Substitutions in a minibinder directed at a Lactobacillus NatK domain protein

The target was a Lactobacillus protein containing a sensor histidine kinase NatK C-terminal domain. The site comprised an exposed β-strand edge, the face of a neighbouring helix and the surrounding loops.

Target sequence: MEAENQQLKEYSNYLDKNEDELRHFKHDYENLLNSLKISAEKGDSKSVVKQLAKYTNSQFDEKALRKYKGVNHIHVEELKSIAITKLAKLYNEKIPYSFGCEVEIYDIPKIVNIFDLVRIIGVAFDNAIEESQNLIKRTGDNNSAKVDAMYYQEDGNFEFKIRNRISKGTTLSPNVLSQEGYCY

Starting minibinder, 63 residues: MIKLKKEIEDGKLSVKIKILKDDEDPDLFYVKSTKNVIEIIAGPKVIEKVIEVLKKKPKIKKN

Structure prediction before any mutation:
């Protein structure tokens, strides 16, 4: 009961943040469209091109959309939203990244708690982002970092893979090994 | 199919998470950690355990 309430609260907070970002985007988009309309009515094609370039350099610029090339394969809104949010954060932090989703993902089995799945993906991305930020801080070079992520689904089993760079000579603590376990 | 084939290459950390569908072993929870790879396989009824593994930040060992 309490764990489910915390999970719902975290997902609600995630949705609220996405709505706020979308509200800002909508506002900027409406302003852009109004400015484009005025420029087009005046026949100022250079202003139209320049304003479009500003829009495409935002969180949804053409370069970022090309790096999102698997996102249109995601038909589960929660999975799509968390991916877009984290990829936008990578872009805004100037961390090199890629994302893939080779197959179409139409649904997740109902027995899988989608809120837990979204939180899992979010935490995994946040870990990769934090490690990449630390790496960039140590090297002074954004290109020293790279985050690669993908969704995959095969025979109803959902897979998420994420990879980030670490400093050479840095290894995981043995603490991680203490968490191995099986349930039969 | 595009997969992250070289997860164990030097200077990279890979996290692989697989969530099983409902007609697989719903209580399965498997974690394997190596030098550069954390692999987690979880049945649908225990996926919240994945969060606990991910929230434990690995300590970075300097060489």
């Amino acid at each position: 009961m309490e764990a489910e309430n915390q999970q719902l609260k975290e997902y609600s907070n995630y949705l609220d943040k996405n709505e706020d970002e979308l509200r800002h985007f909508k506002h900027d988009y409406e302003n852009l469209l109004n400015s484009l309309k005025i420029s087009a009515e005046k026949g100022d094609s250079k202003s139209v091109v320049k304003q479009l370039a500003k829009y495409t350099n935002s969180q949804f610029d053409e370069k970022a959309l090309r790096k999102y090339k698997g996102v249109n394969h995601i038909h589960v809104e929660e999975l799509k939203s968390i991916a877009i949010t984290k990829l936008a954060k990578l872009y805004n932090e100037k961390i090199p990244y890629s994302f893939g989703c080779e197959v179409e993902i139409y649904d997740i089995p109902k027995i899988v708690n989608i809120f837990d799945l979204v939180r899992i993906i979010g935490v995994a991305f946040d870990n990769a982002i934090e490690e990449s930020q630390n790496l960039i801080k140590r090297t002074g070079d954004n290109n020293s970092a790279k985050v690669d992520a993908m969704y995959y689904q095969e025979d109803g089993n959902f897979e998420f893979k994420i990879r980030n760079r670490i400093s050479k000579g840095t290894t995981l603590s043995p603490n991680v090994l203490s968490q191995e376990g099986y349930c039969y | 199919m595009i997969k992250l084939k070289k997860e164990i290459e030097d200077g990279k950390l890979s996290v692989k998470i697989k969530i099983l569908k409902d007609d697989e072993d719903p209580d399965l929870f498997y974690v394997k950690s190596t030098k550069n790879v954390i692999e987690i396989i979880a049945g649908p009824k225990v996926i919240e355990k994945v969060i606990e593994v991910l929230k434990k930040k690995p300590k970075i060992k300097k060489n």

All structures were predicted, and each effect was derived by comparing computed interfaces rather than by measurement.

In the starting model, the binder's second strand paired with the target's edge strand. Binder Gly11, Leu13, Val15, Ile17 and Ile19 formed backbone hydrogen bonds with target Ile166, Asn164, Ile162, Phe160 and Phe158, respectively. Alongside, Ile47, Val50, Ile51 and Leu54 of the binder's helix gathered around target Ile120. This design served as the first running best.

Round 1 combined I17R and S33P, and judged against the running best, the variant's predicted hold on the target was far looser. No reliable binding arrangement emerged. Binder Ile17 had rested against target Ile120, whereas Ser33, in the third strand, had no consistent target contact. Arginine may have brought charge into a hydrophobic patch, or proline may have distorted the binder's sheet; the two effects could not be separated.

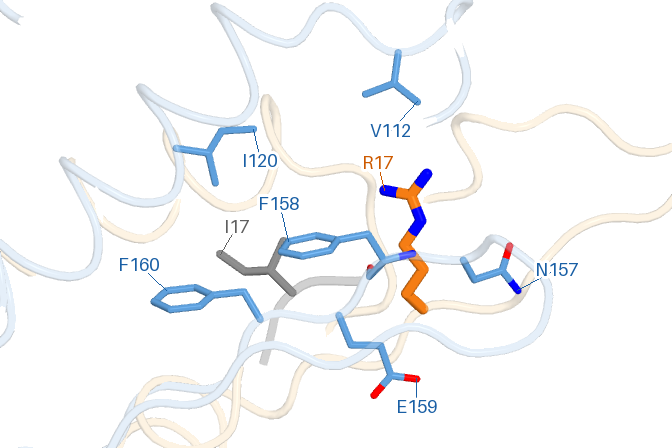
I17R overlaid on the earlier pose near target Ile120 and Phe160, with the old side chain gray, the new one orange and target residues blue. In every panel, a dashed line is a polar contact in that particular model; the text follows the consensus of the predictions, so the two can differ.

Round 2 paired K6E with K45W, and there was reason to expect neither stronger nor weaker binding. Position 6, in the binder's first strand, made no lasting contact as either residue. Binder loop residue Lys45 had lain against target Ile111, a contact that tryptophan did not keep. The binder shifted, losing some packing while bringing its Lys21 against target Pro109. Neither substitution was retained.

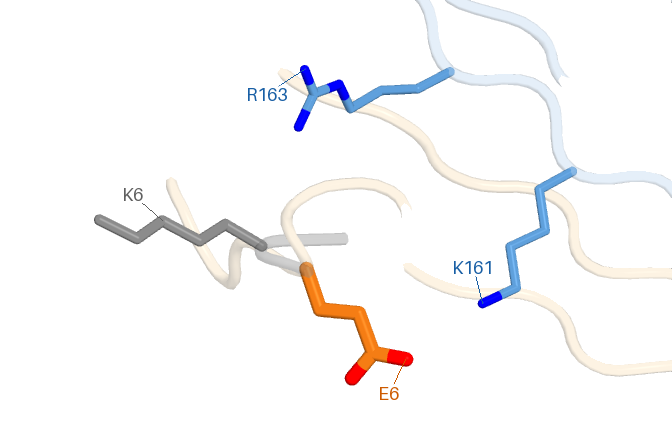
K6E, shown with target Lys161 and Arg163.

In round 3, K12E and S14P together were predicted to be highly detrimental to binding relative to the running best. Both lay in the pairing strand, where binder Lys12 had sat against the like-charged target Arg163 and Ser14 had grazed target Ile162 and Arg163. The variant could not be placed with confidence. Proline lacks an amide hydrogen and fits poorly within a sheet, making it a plausible cause, although this round alone could not establish that.

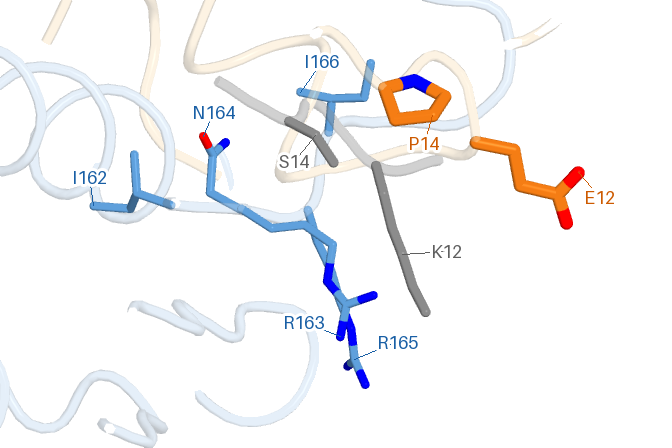
K12E and S14P overlaid on the earlier pose, beside target Ile162 to Ile166.

Round 4 placed L13Y in the binder, giving a design predicted to be on par with the running best. Leu13 had paired through its backbone with target Asn164. Tyr13 instead lay against target Ile111, Val112 and Asn113 and hydrogen-bonded to Asp116, in a different binding arrangement. The new contacts offered no evident advantage, and leucine was kept.

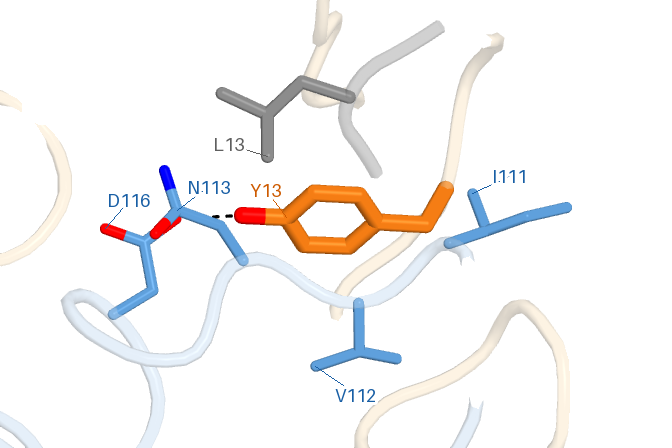
L13Y near target Ile111, Val112, Asn113 and Asp116, with the old binder overlaid on the new pose.

Round 5 introduced I19W and K61N, and the modelled hold on the target was much looser than that of the running best. Binder Ile19, in the pairing strand, had nestled against target Val112 and Phe158, while Lys61, in the tail, had no regular partner. No dependable complex was obtained. Tryptophan may have been too bulky for the space, but its effect was not isolated.

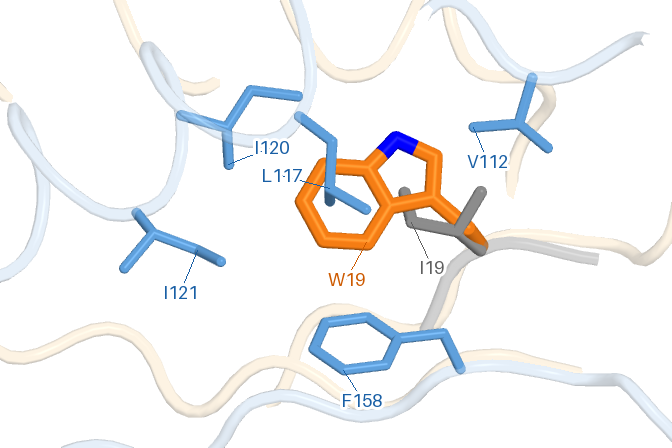
I19W overlaid on the earlier pose among target Val112, Leu117 and Phe158.

Round 6 tested L28W, and there was reason to expect much weaker binding. Binder Leu28 occupied a loop with no persistent target contact, yet the variant had no convincing placement. The contacts did not explain this result.

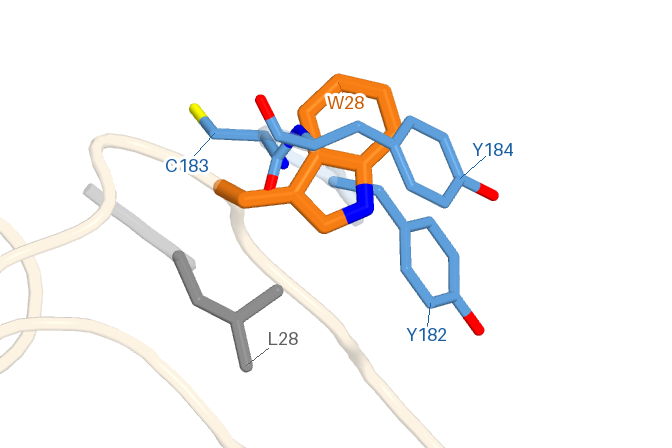
L28W overlaid on the earlier pose, with target Tyr182, Cys183 and Tyr184.

In round 7, K62E was predicted to be neutral for binding. Lys62, in the binder's tail, had lacked a stable partner, whereas glutamate formed a salt bridge with target Arg138 as the binder shifted. An ion pair on a flexible terminus may scarcely repay the cost of ordering and desolvating it. The starting design remained the running best.

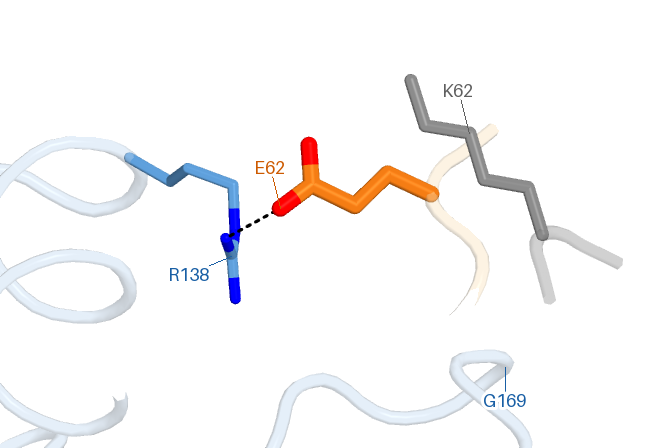
K62E, shown with target Arg138 and Gly169.

Round 8 made K12E alone, yielding a design predicted to bind better than the running best. Lysine had held a positive charge beside target Arg163. With a shift of the binder, glutamate formed a salt bridge to that arginine and lay against both it and target Arg165. Exchanging repulsion for attraction plausibly helped, and the result pointed to S14P as the damaging change in round 3. K12E was carried forward.

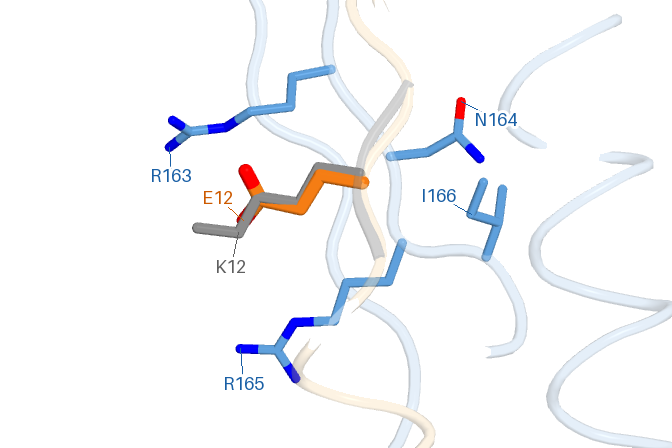
K12E beside target Arg163 and Arg165.

Round 9 introduced K62N, and against the new running best the computed hold was neither firmer nor looser. Binder Lys62 had by now come to rest on target Thr170, and asparagine gave up that contact. Elsewhere, binder Asp22 gained contacts with target Pro109 and Ile111. Position 62 again appeared tolerant, and lysine stayed.

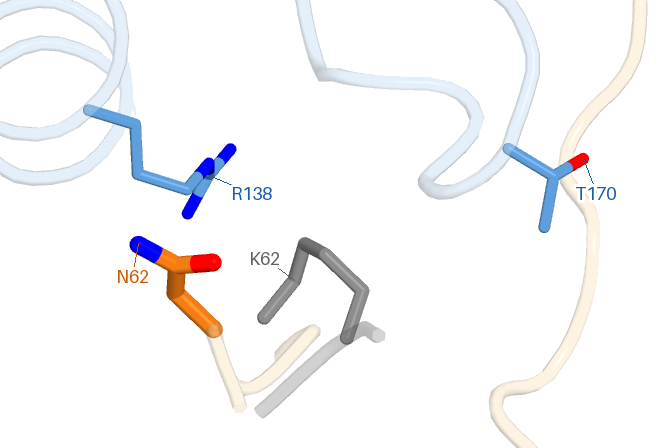
K62N, shown with target Arg138 and Thr170.

Round 10 tested I19Q, which was expected to make binding far weaker. Isoleucine had fitted against target Val112 and Phe158, and with glutamine no trustworthy arrangement was found. A polar amide probably suited this nonpolar recess poorly. Together with round 5, this suggested that binder position 19 needed a hydrophobic side chain of moderate size.

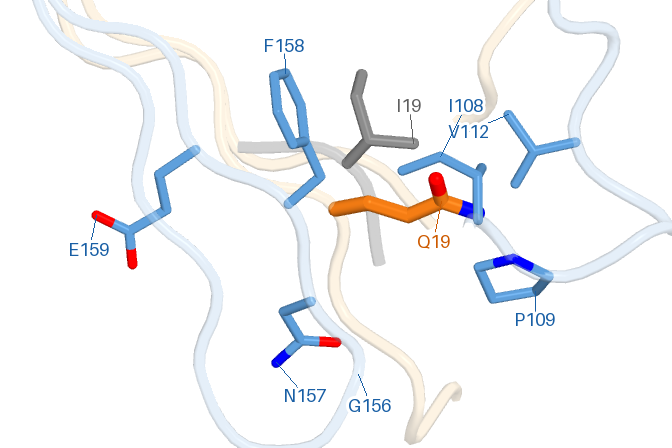
I19Q overlaid on the earlier pose near target Pro109, Val112 and Phe158.

In round 11, K16T and E48Y were together predicted to be beneficial relative to the running best. In the pairing strand, Lys16 had leaned on target Lys161, whereas threonine, a good strand former, met target Glu159. In the binder's helix, Glu48 had been close to the like-charged target Asp116, while tyrosine made no sustained contact. The binder also shifted, bringing its Ile2, Lys6 and Ile8 against target Val112, Leu172 and Ile166, respectively. Relief of charge repulsion at either position could have contributed, but neither substitution was tested alone. Both were carried forward.

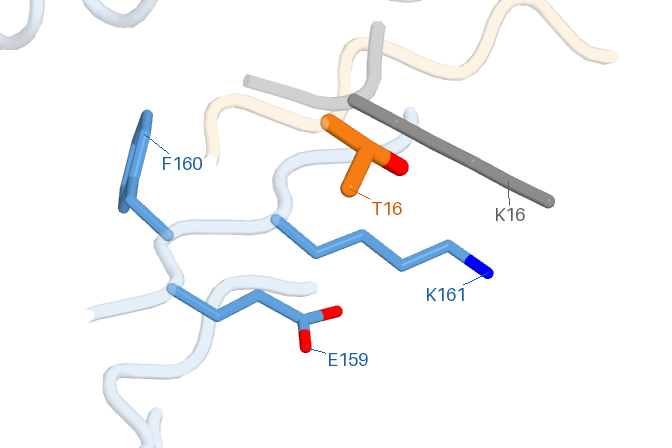
K16T beside target Glu159, Phe160 and Lys161.

Round 12 placed K56Q in the loop after the binder's helix, and predicted binding was on par with the running best. Lysine had only brushed target Asn175, while glutamine settled against target Val176. This peripheral contact apparently added little, and the substitution was not kept.

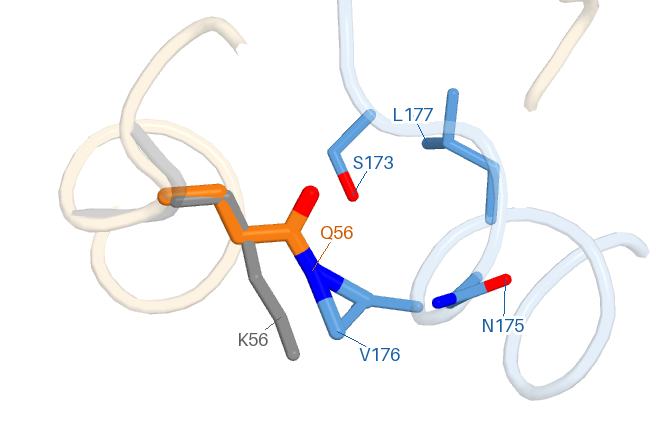
K56Q near target Asn175 and Val176.

Round 13 made the reversion E12K, and the modelled hold was about as firm as that of the running best. The salt bridge with target Arg163 gave way to the original like-charge pairing, while binder Ile38 gained contact with target Val176. The advantage of glutamate in round 8 therefore seemed to depend on context, perhaps mattering less once K16T and E48Y were present. Glu12 was retained.

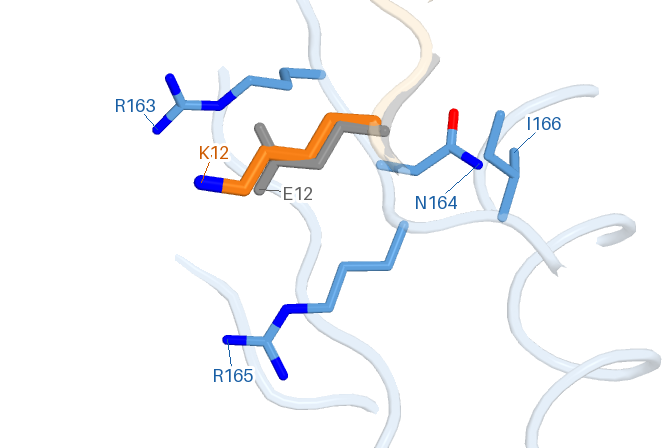
E12K beside target Arg163 and Arg165.

Round 14 combined L13Y and I60L, and there was reason to expect essentially unchanged binding. This time Tyr13 preserved the backbone bond with target Asn164, and its side chain met target Leu172 where leucine had met Ile166. In the binder's tail, Leu60 pressed against target Ile166, Thr170 and Leu172, whereas isoleucine had only skimmed that loop. The first-strand contacts gained in round 11 were lost, possibly cancelling any benefit. Neither substitution was adopted.

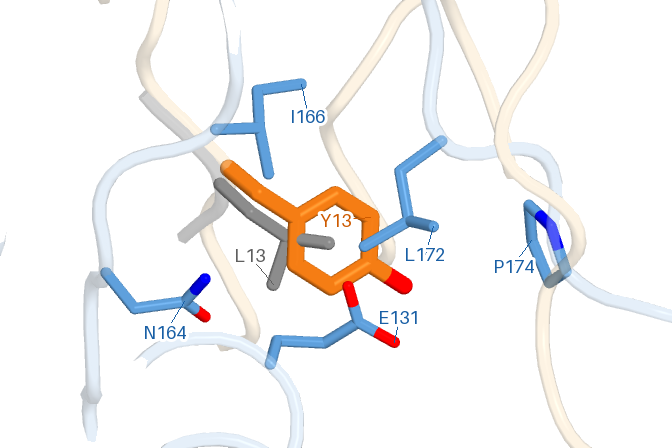
L13Y among target Asn164, Ile166 and Leu172.

In round 15, Y30W was predicted to be detrimental to binding relative to the running best. Tyr30, in the binder's third strand, had lightly touched target Tyr182 and Cys183, while tryptophan found no steady partner. Binder Ile2, Lys6 and Ile8 lost their contacts, although Leu13, Lys18 and Lys21 gained others. The larger ring may have disturbed how the sheet was seated, but the same losses were tolerated in round 14, so the contacts explained the result only in part.

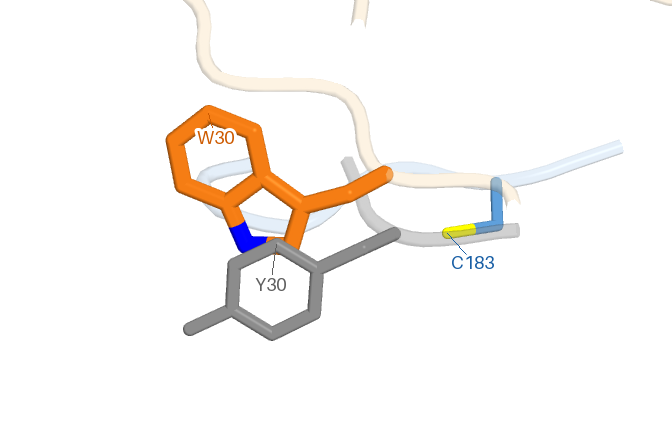
Y30W with target Cys183, the old binder overlaid on the new pose.

The overall best design was that of round 11, carrying K12E, K16T and E48Y. Its interface was modelled with confidence, and it was predicted to bind far better than the starting design.

Final sequence: MIKLKKEIEDGELSVTIKILKDDEDPDLFYVKSTKNVIEIIAGPKVIYKVIEVLKKKPKIKKN

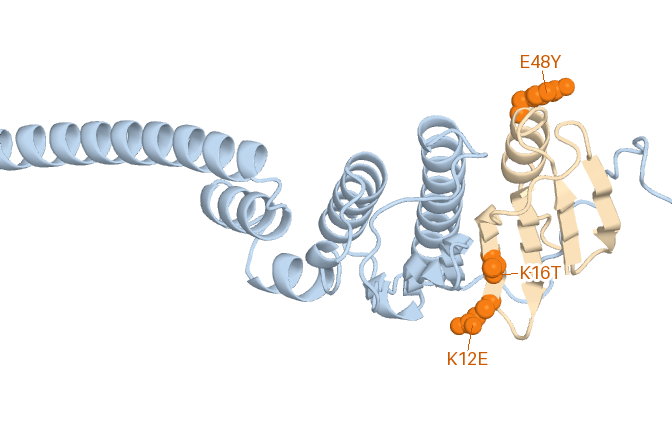
The final complex, with the target pale blue, the binder pale orange and side chains differing from the start as orange spheres.

Overall, the predictions favored a binder that extended the target's sheet, pairing its residues 11 to 19 with the stretch from target Phe158 to Ile166. Aliphatic side chains carried the adjoining interface: binder Ile19 against target Val112 and Phe158, and binder Ile17, Ile47, Ile51 and Leu54 around target Ile120. The predictions also favored fewer like-charge neighbours, with Thr16 and Tyr48 as a pair and, less consistently, Glu12 opposite target Arg163. Added contacts at binder positions 56, 60 and 62 brought no evident gain. The changes disfavored on their own were polar glutamine at position 19 and tryptophan at 28 or 30. On the less direct evidence of paired substitutions, the predictions also argued against arginine at 17, tryptophan at 19 and proline within the binder's strands.